Q: The target is a bacterial 5-methyltetrahydropteroyltriglutamate/homocysteine S-methyltransferase: MTILNHTLGFPRVGLRRELKKAQESYWAGNSTREELLAVGRELRARHWDQQKQAGIDLLPVGDFAWYDHVLTTSLLLGNVPPRHQNKDGSVDIDTLFRIGRGRAPTGEPAAAAEMTKWFNTNYHYMVPEFVKGQQFKLTWTQLLEEVDEALALGHKVKPVLLGPVTYLWLGKVKGEQLIA

The starting binder is a nanobody, numbered sequentially along its chain: EVQLVESGGGLVQPGGSLRLSCAASGFTSSSYYMYWVRQAPGKGLEWVATIFPSPDSKYYVDSVKGRFTISRDNAKKSLYLQMNSLRAEDTAVYYCARPRDYKDSSGYYYGRLYYRGQGTLVTVSS

Predicted starting complex, target first:
């Protein structure tokens, strides 16, 4: 079994359990969004420090994902299926959760995005959905905020991005549903 | 408009103490993480300490751990750096800073833009 690390979100040892616990607590209403976001900050800070202590000078930023990296890329580009859009046009972490699991503490539930395998691995991702005439704009700024966060902790950084050709190849056109 | 004004620098002997202050205006300072950087003569900027919003998590560069304490007072919109056991290598201009605001569509993320003040000079000399 082959594991691809460069595009699959959060492959770091030990951090998945803490993140899952925090997310489940938030989804159940047992913690606040601010508490969830703080857990993410602490996990990123710890992970960057561990890499620096291991001798890595140029630290990757953007390999942290609340759900999966492809979904994170969709939100970065403002690619939000109409059924999940907030009325005010904003994109937030609950938008991500509604796309990934169909519901979140805020916003109206709707059908989750399709999940499929990443190439020939056991890793799965949320399939990007496009509509006819799709436009893209920078909407969710999580990656840029993480870059500044790492710089403000004294790190040298390199952003990790899903390539635009790869992203478009992974997606499907929705709305007209013409795919056999 | 965002303004950050540093103060409290001065000349101090090794082993002495100073408390730097940063007055913040033009934004809700309790909602942002804030940090101190310094620039020694002839050198680049060095990160010193960061404080995150609630819960207040604090991080320090190794060379100042145990000697420096970052803190904030949200009611006074002020950030502080208590510097104890000062050494000659702490001589620098100290700046307070906050991250860019990405909700502004002006494209600030295309530069290495962050908000900082004019700085306050700390000289540690025997």
């Amino acid at each position: 079994m082959t594991i691809l690390n460069h595009t699959l979100g959060f492959p770091r040892v030990g951090l998945r359990r803490e993140l899952k616990k925090a997310q489940e607590s938030y989804w159940a209403g047992n913690s606040t969004r601010e508490e969830l976001l703080a857990v993410g900050r602490e996990l990123r800070a710890r992970h960057w420090d561990q890499q620096k202590q291991a001798g890595i000078d140029l630290l990757p930023v953007g390999d942290f994902a609340w759900y999966d990296h492809v979904l994170t890329t969709s939100l970065l580009l403002g690619n939000v299926p109409p059924r999940h859009q907030n009325k005010d046009g904003s994109v937030d972490i609950d938008t991500l959760f509604r796309i990934g699991r169909g519901r979140a503490p805020t916003g109206e539930p709707a059908a989750a995005a399709e999940m499929t395998k990443w190439f020939n691995t056991n890793y799965h991702y949320m399939v990007p959905e496009f509509v006819k005439g799709q436009q893209f704009k920078l909407t969710w700024t999580q990656l840029l905020e993480e870059v500044d966060e790492a710089l403000a902790l004294g790190h040298k950084v390199k952003p990790v991005l899903l390539g635009p050709v790869t992203y478009l190849w992974l997606g499907k056109v929705k709305g007209e549903q013409l795919i056999a | 408009e965002v303004q950050l004004v540093e103060s409290g620098g001065g000349l101090v002997q090794p082993g002495g103490s100073l408390r730097l202050s940063c007055a913040a205006s033009g934004f809700t300072s309790s909602s942002y993480y804030m940090y101190w950087v310094r620039q020694a003569p002839g050198k680049g900027l060095e990160w010193v300490a960061t404080i995150f919003p609630s819960p207040d998590s604090k991080y320090y560069v190794d060379s100042v751990k145990g000697r420096f304490t970052i803190s904030r007072d949200n009611a006074k919109k002020s950030l502080y750096l208590q510097m104890n056991s000062l050494r000659a290598e702490d001589t620098a201009v100290y700046y307070c800073a906050r991250p860019r605001d990405y909700k502004d569509s002006s494209g600030y993320y295309y530069g290495r833009l962050y908000y900082r003040g004019q700085g306050t000079l700390v000289t540690v000399s025997s």

A: All structures and outcomes here come from comparing computed predictions, not from measurement.

Q: What are the binder changes Y102→S and Y109→Q likely to do to binding?

A: They are predicted to diminish it greatly. In CDR3, Y102 lies against target T141, L144 and E145 and hydrogen-bonds to D148, while Y109 covers target L138 and L144. The mutant has no reliable pose, perhaps because smaller polar side chains cannot replace the rings' packing.

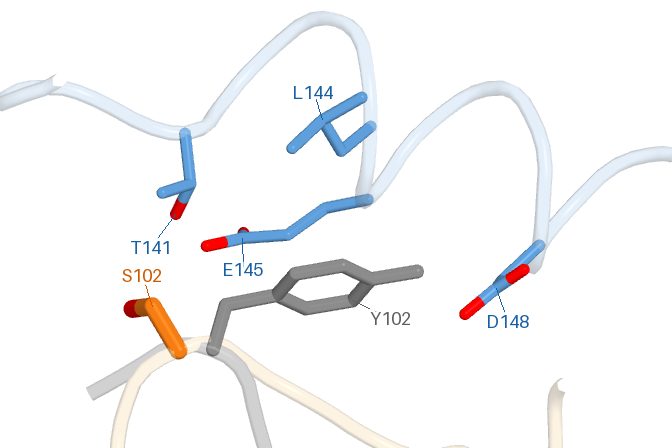
Y102→S is overlaid on the earlier pose near target T141, L144, E145 and D148, with the old side chain gray, the new orange and target residues blue. Throughout, dashed lines are the polar contacts of just the one model drawn; some don't hold up in repeat predictions, and the text doesn't count them.

Q: With Y33→G and Y109→R, would the binder hold on more firmly?

A: No, far less firmly, by prediction. Y33 in CDR1 hydrogen-bonds to the backbone of target D148 and E149 and rests on E149 and A152. Glycine removes that side chain, and arginine brings charge toward the target's leucines. Either could explain why no dependable complex emerges.

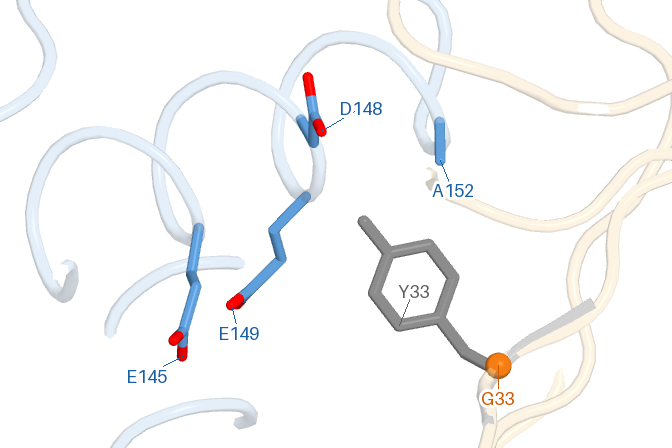
Y33→G is overlaid on the earlier pose beside target E145, D148, E149 and A152.

Q: Do T50→Q and P53→E make the binder less effective?

A: Yes, much less effective in the model. In CDR2, T50 hydrogen-bonds to the backbone of target A152, and P53 grazes target R41. Glutamine may be too long for that bond, but the mutant's placement is uncertain and the changes cannot be separated.

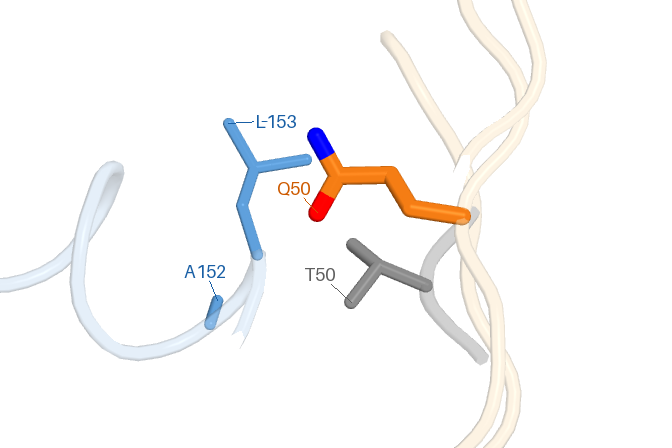
T50→Q is shown with target A152 and L153.

Q: How are Y33→I and Y102→D likely to affect binding?

A: They are expected to weaken it sharply, leaving no convincing pose. Isoleucine cannot make Y33's hydrogen bonds, and aspartate would put negative charge near target E145 and D148, which may repel it.

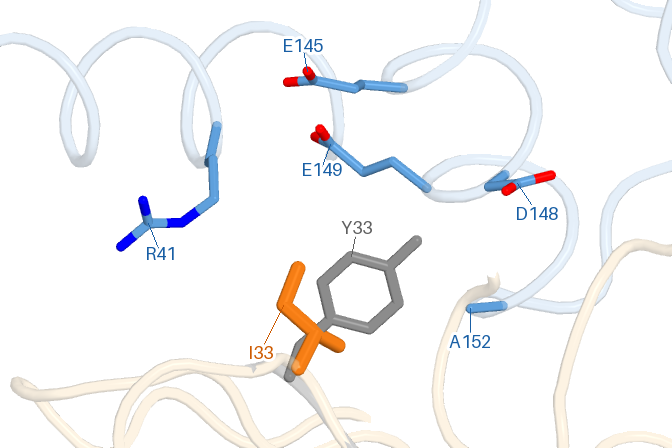
Y33→I is overlaid on the earlier pose among target R41, E145, D148, E149 and A152.

Q: Would Y35→V and Y59→L give a firmer hold?

A: No, the predicted hold is far weaker. Y35 in CDR1 touches target A152, and Y59 in CDR2 sits against target A45 and L153. The mutant finds no clear position, suggesting that these smaller hydrophobic residues lack the reach or shape needed.

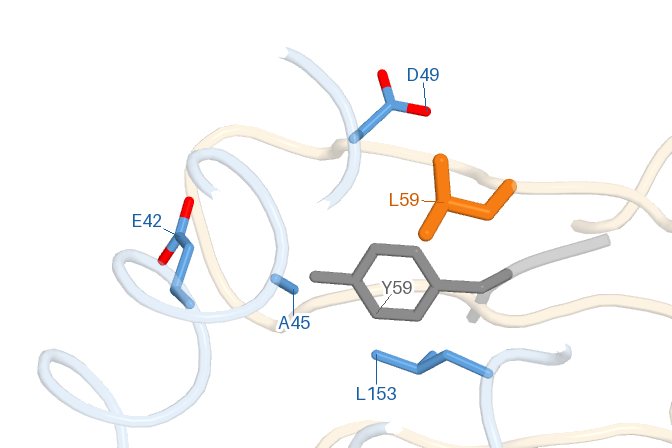
Y59→L is shown with target E42, A45, D49 and L153.

Q: Do Y33→F and Y35→I render the binder less effective?

A: Yes, it is predicted to be far less effective, with no trustworthy pose. Phenylalanine keeps Y33's ring but drops its hydrogen-bonding hydroxyl, while isoleucine removes Y35's ring beside target A152. Either loss may matter, and the starting sequence remains the working design.

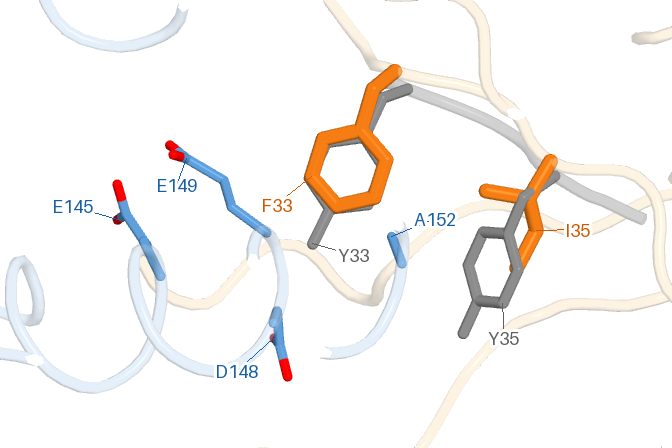
Y33→F and Y35→I appear beside target E145, D148, E149 and A152.

Q: What are P53→S and S54→N likely to do?

A: They are predicted to enhance binding, and both enter the working design. The old CDR2 residues only brush target R41; now S53 has no stable contact and N54 brushes target E42. Binder F52 gains target A45 while losing E149, and binder Y59 gains target D49, so the benefit may come from the loop settling differently.

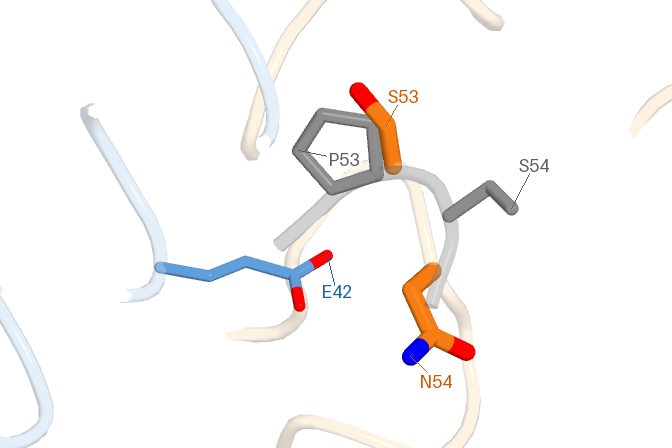
S54→N and P53→S appear near target E42, with the old binder overlaid on the new pose.

Q: With S57→G and R100→K, would the grip be firmer?

A: No, it is predicted to be much looser, with no settled pose. S57 in CDR2 lightly touches target E42, and R100 in CDR3 forms a salt bridge with target D148. Lysine keeps the charge but may miss arginine's geometry, and glycine may slacken CDR2.

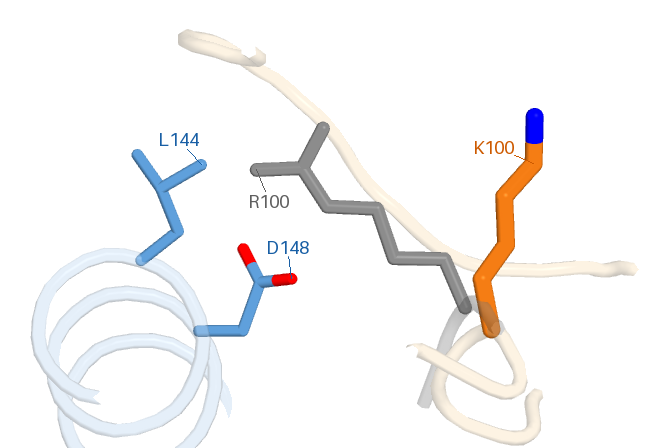
R100→K is shown with target L144 and D148.

Q: Do Y32→K and F52→L make the binder less effective?

A: No, more effective by prediction, so both are kept. Y32 in CDR1 has no lasting contact, whereas K32 lies along target R41 and forms a salt bridge with E145. Binder F52 contacts target R41, E42, A45 and L153, of which leucine keeps only E42, and framework W47 stops packing against target A152. The new charge pair may outweigh the lost packing, though neither change is tested alone.

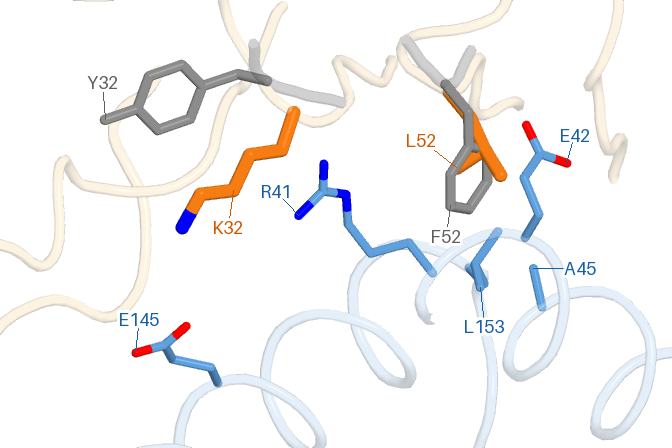
F52→L and Y32→K appear with target R41, E42, A45, E145 and L153.

Q: What is the likely effect of L52→N and S57→N?

A: They are predicted to weaken binding greatly. Both CDR2 residues meet target E42, L52 by packing and S57 now by a hydrogen bond. The asparagines may disturb that fit, one being more polar and the other larger, but there is no reliable pose to check.

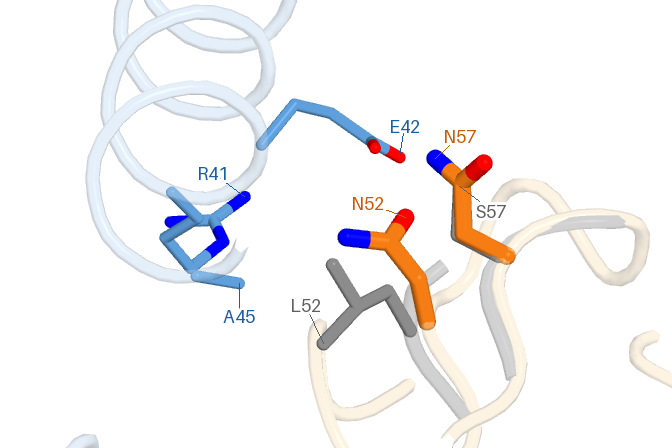
L52→N and S57→N are overlaid on the earlier pose near target R41, E42 and A45.

Q: Would D56→N and Y109→P make it hold more firmly?

A: No, about as firmly in the model, so neither is adopted. Position 56 in CDR2 has no steady contact either way. Binder Y109 by now only skims target L138 and L144. Proline packs against L144 and binder W47 regains its packing on target A152, without evident benefit.

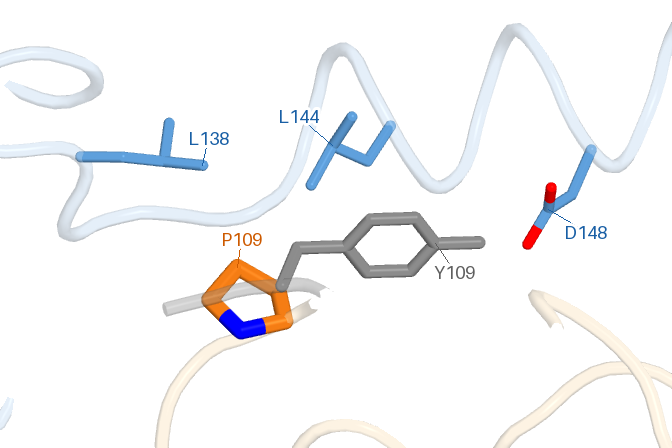
Y109→P is shown with target L138, L144 and D148.

Q: Do K103→Y and Y109→P render it less effective?

A: No, it is predicted to be about equally effective, and the working design stands. In CDR3, Y103 reaches target E145 where lysine has no regular partner, while P109 makes no lasting contact. An added contact need not improve a design.

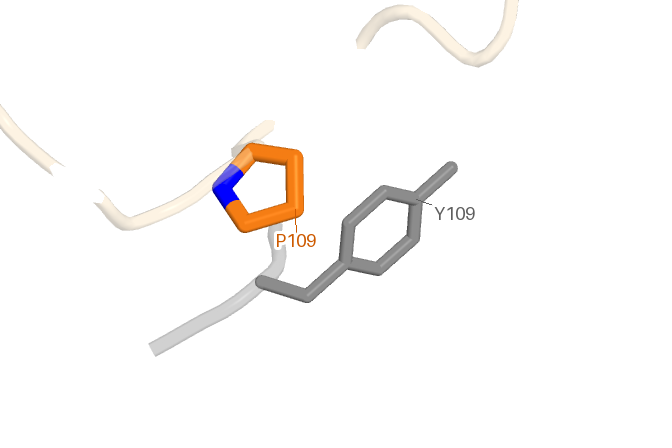
Y109→P is shown with the old binder overlaid on the new pose and no target residue close enough to draw.

Q: What are P55→G and Y109→P likely to do to binding?

A: They are expected to diminish it. P109 packs against target L138 and L144, and binder W47 against target A152, but binder S57 loses its hydrogen bond to target E42. Neither residue at position 55 steadily touches the target, so glycine may act by loosening CDR2.

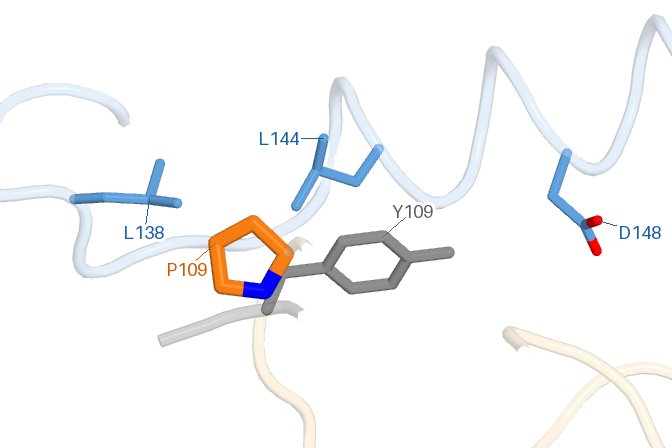
Y109→P appears beside target L138, L144 and D148.

Q: With K32→R and Y109→M, would the hold be firmer?

A: No, less firm by prediction. Arginine loses lysine's salt bridge to target E145 and puts its positive charge close to target R41, while methionine makes no stable contact. Where the charge at position 32 lands seems to matter, though methionine may share the blame.

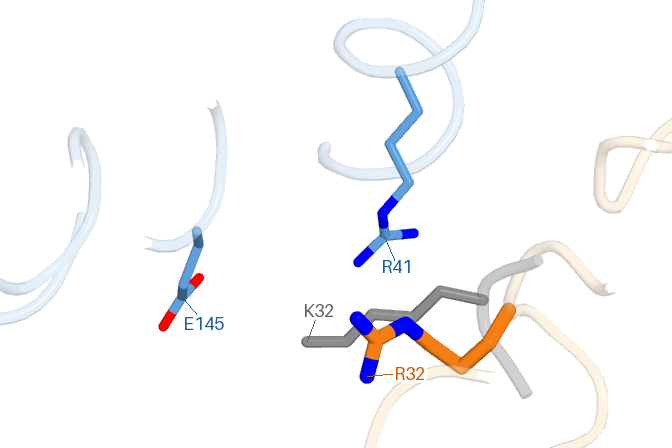
K32→R is shown with target R41 and E145.

Q: Do D104→Q and Y109→P make the binder less effective?

A: No, more effective in the model, and both join the working design. D104 in CDR3 has no steady partner, but glutamine lies against target loop residues S90 and V91 and hydrogen-bonds to V91's backbone. P109 meets target T141, binder Y108 gains target L138 and T139, and binder W47 again packs against target A152. Proline brings no gain in its other pairings, which points to the longer, neutral glutamine, although the two may cooperate.

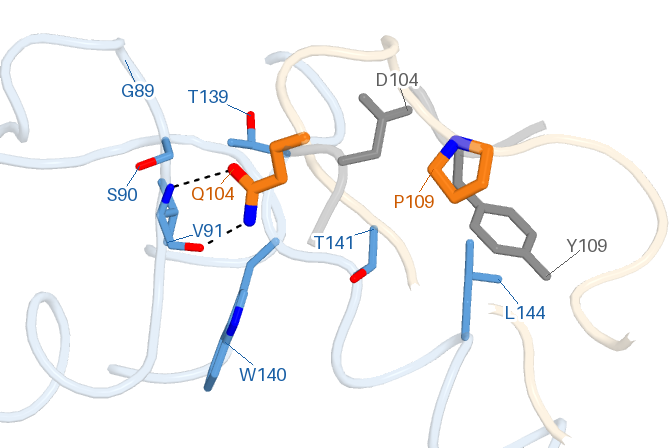
D104→Q and Y109→P appear with target G89, S90, V91, T139, W140, T141 and L144, the old binder overlaid on the new pose.

Q: How are T50→V and L113→Y likely to affect binding?

A: They are predicted to reduce it greatly, and no dependable pose remains. Valine resembles threonine in shape but lacks the hydroxyl to bond with target A152's backbone. L113 in CDR3 fits against target L144 and D148, where tyrosine may be too bulky. Either could be responsible.

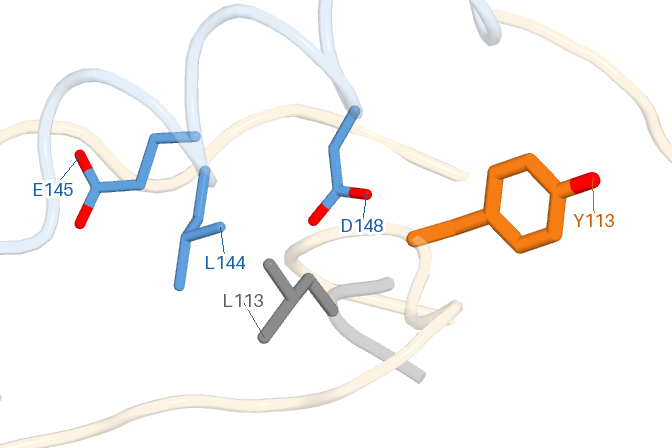
L113→Y is shown with target L144, E145 and D148.

Q: Which design comes out best overall?

A: The one carrying Y32→K, F52→L, P53→S, S54→N, D104→Q and Y109→P, which has a confidently modelled interface and is predicted to bind far better than the start: EVQLVESGGGLVQPGGSLRLSCAASGFTSSSKYMYWVRQAPGKGLEWVATILSNPDSKYYVDSVKGRFTISRDNAKKSLYLQMNSLRAEDTAVYYCARPRDYKQSSGYPYGRLYYRGQGTLVTVSS

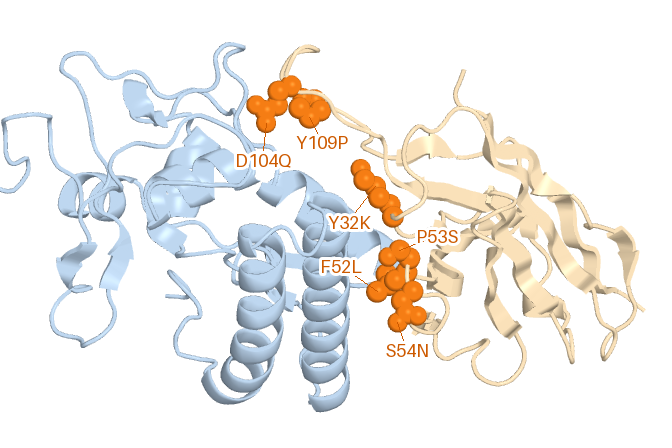
The whole final complex shows the target in pale blue and the binder in pale orange, with side chains that differ from the start as orange spheres.

Q: What does this target want from a binder?

A: The predictions favor aromatic packing around target A152 and L153, supplied by binder Y33, Y35, W47 and Y59, with W47 and the small, polar T50 hydrogen-bonding to A152's backbone. At target E42, they favor binder L52 for packing and S57 for a hydrogen bond. Beside target R41 they favor lysine at binder position 32, although its salt bridge is not evident in the final complex.

In CDR3, they favor a neutral amide at 104 reaching target V91, with Y102, Y108, P109 and L113 covering the target surface from L138 to D148. They argue for keeping R100 and against stripping the interface tyrosines at 33, 35, 59 and 102, replacing T50, putting glycine into CDR2, using arginine at 32 or enlarging L113. Each warning rests on paired changes, so the blame on any single position remains an inference.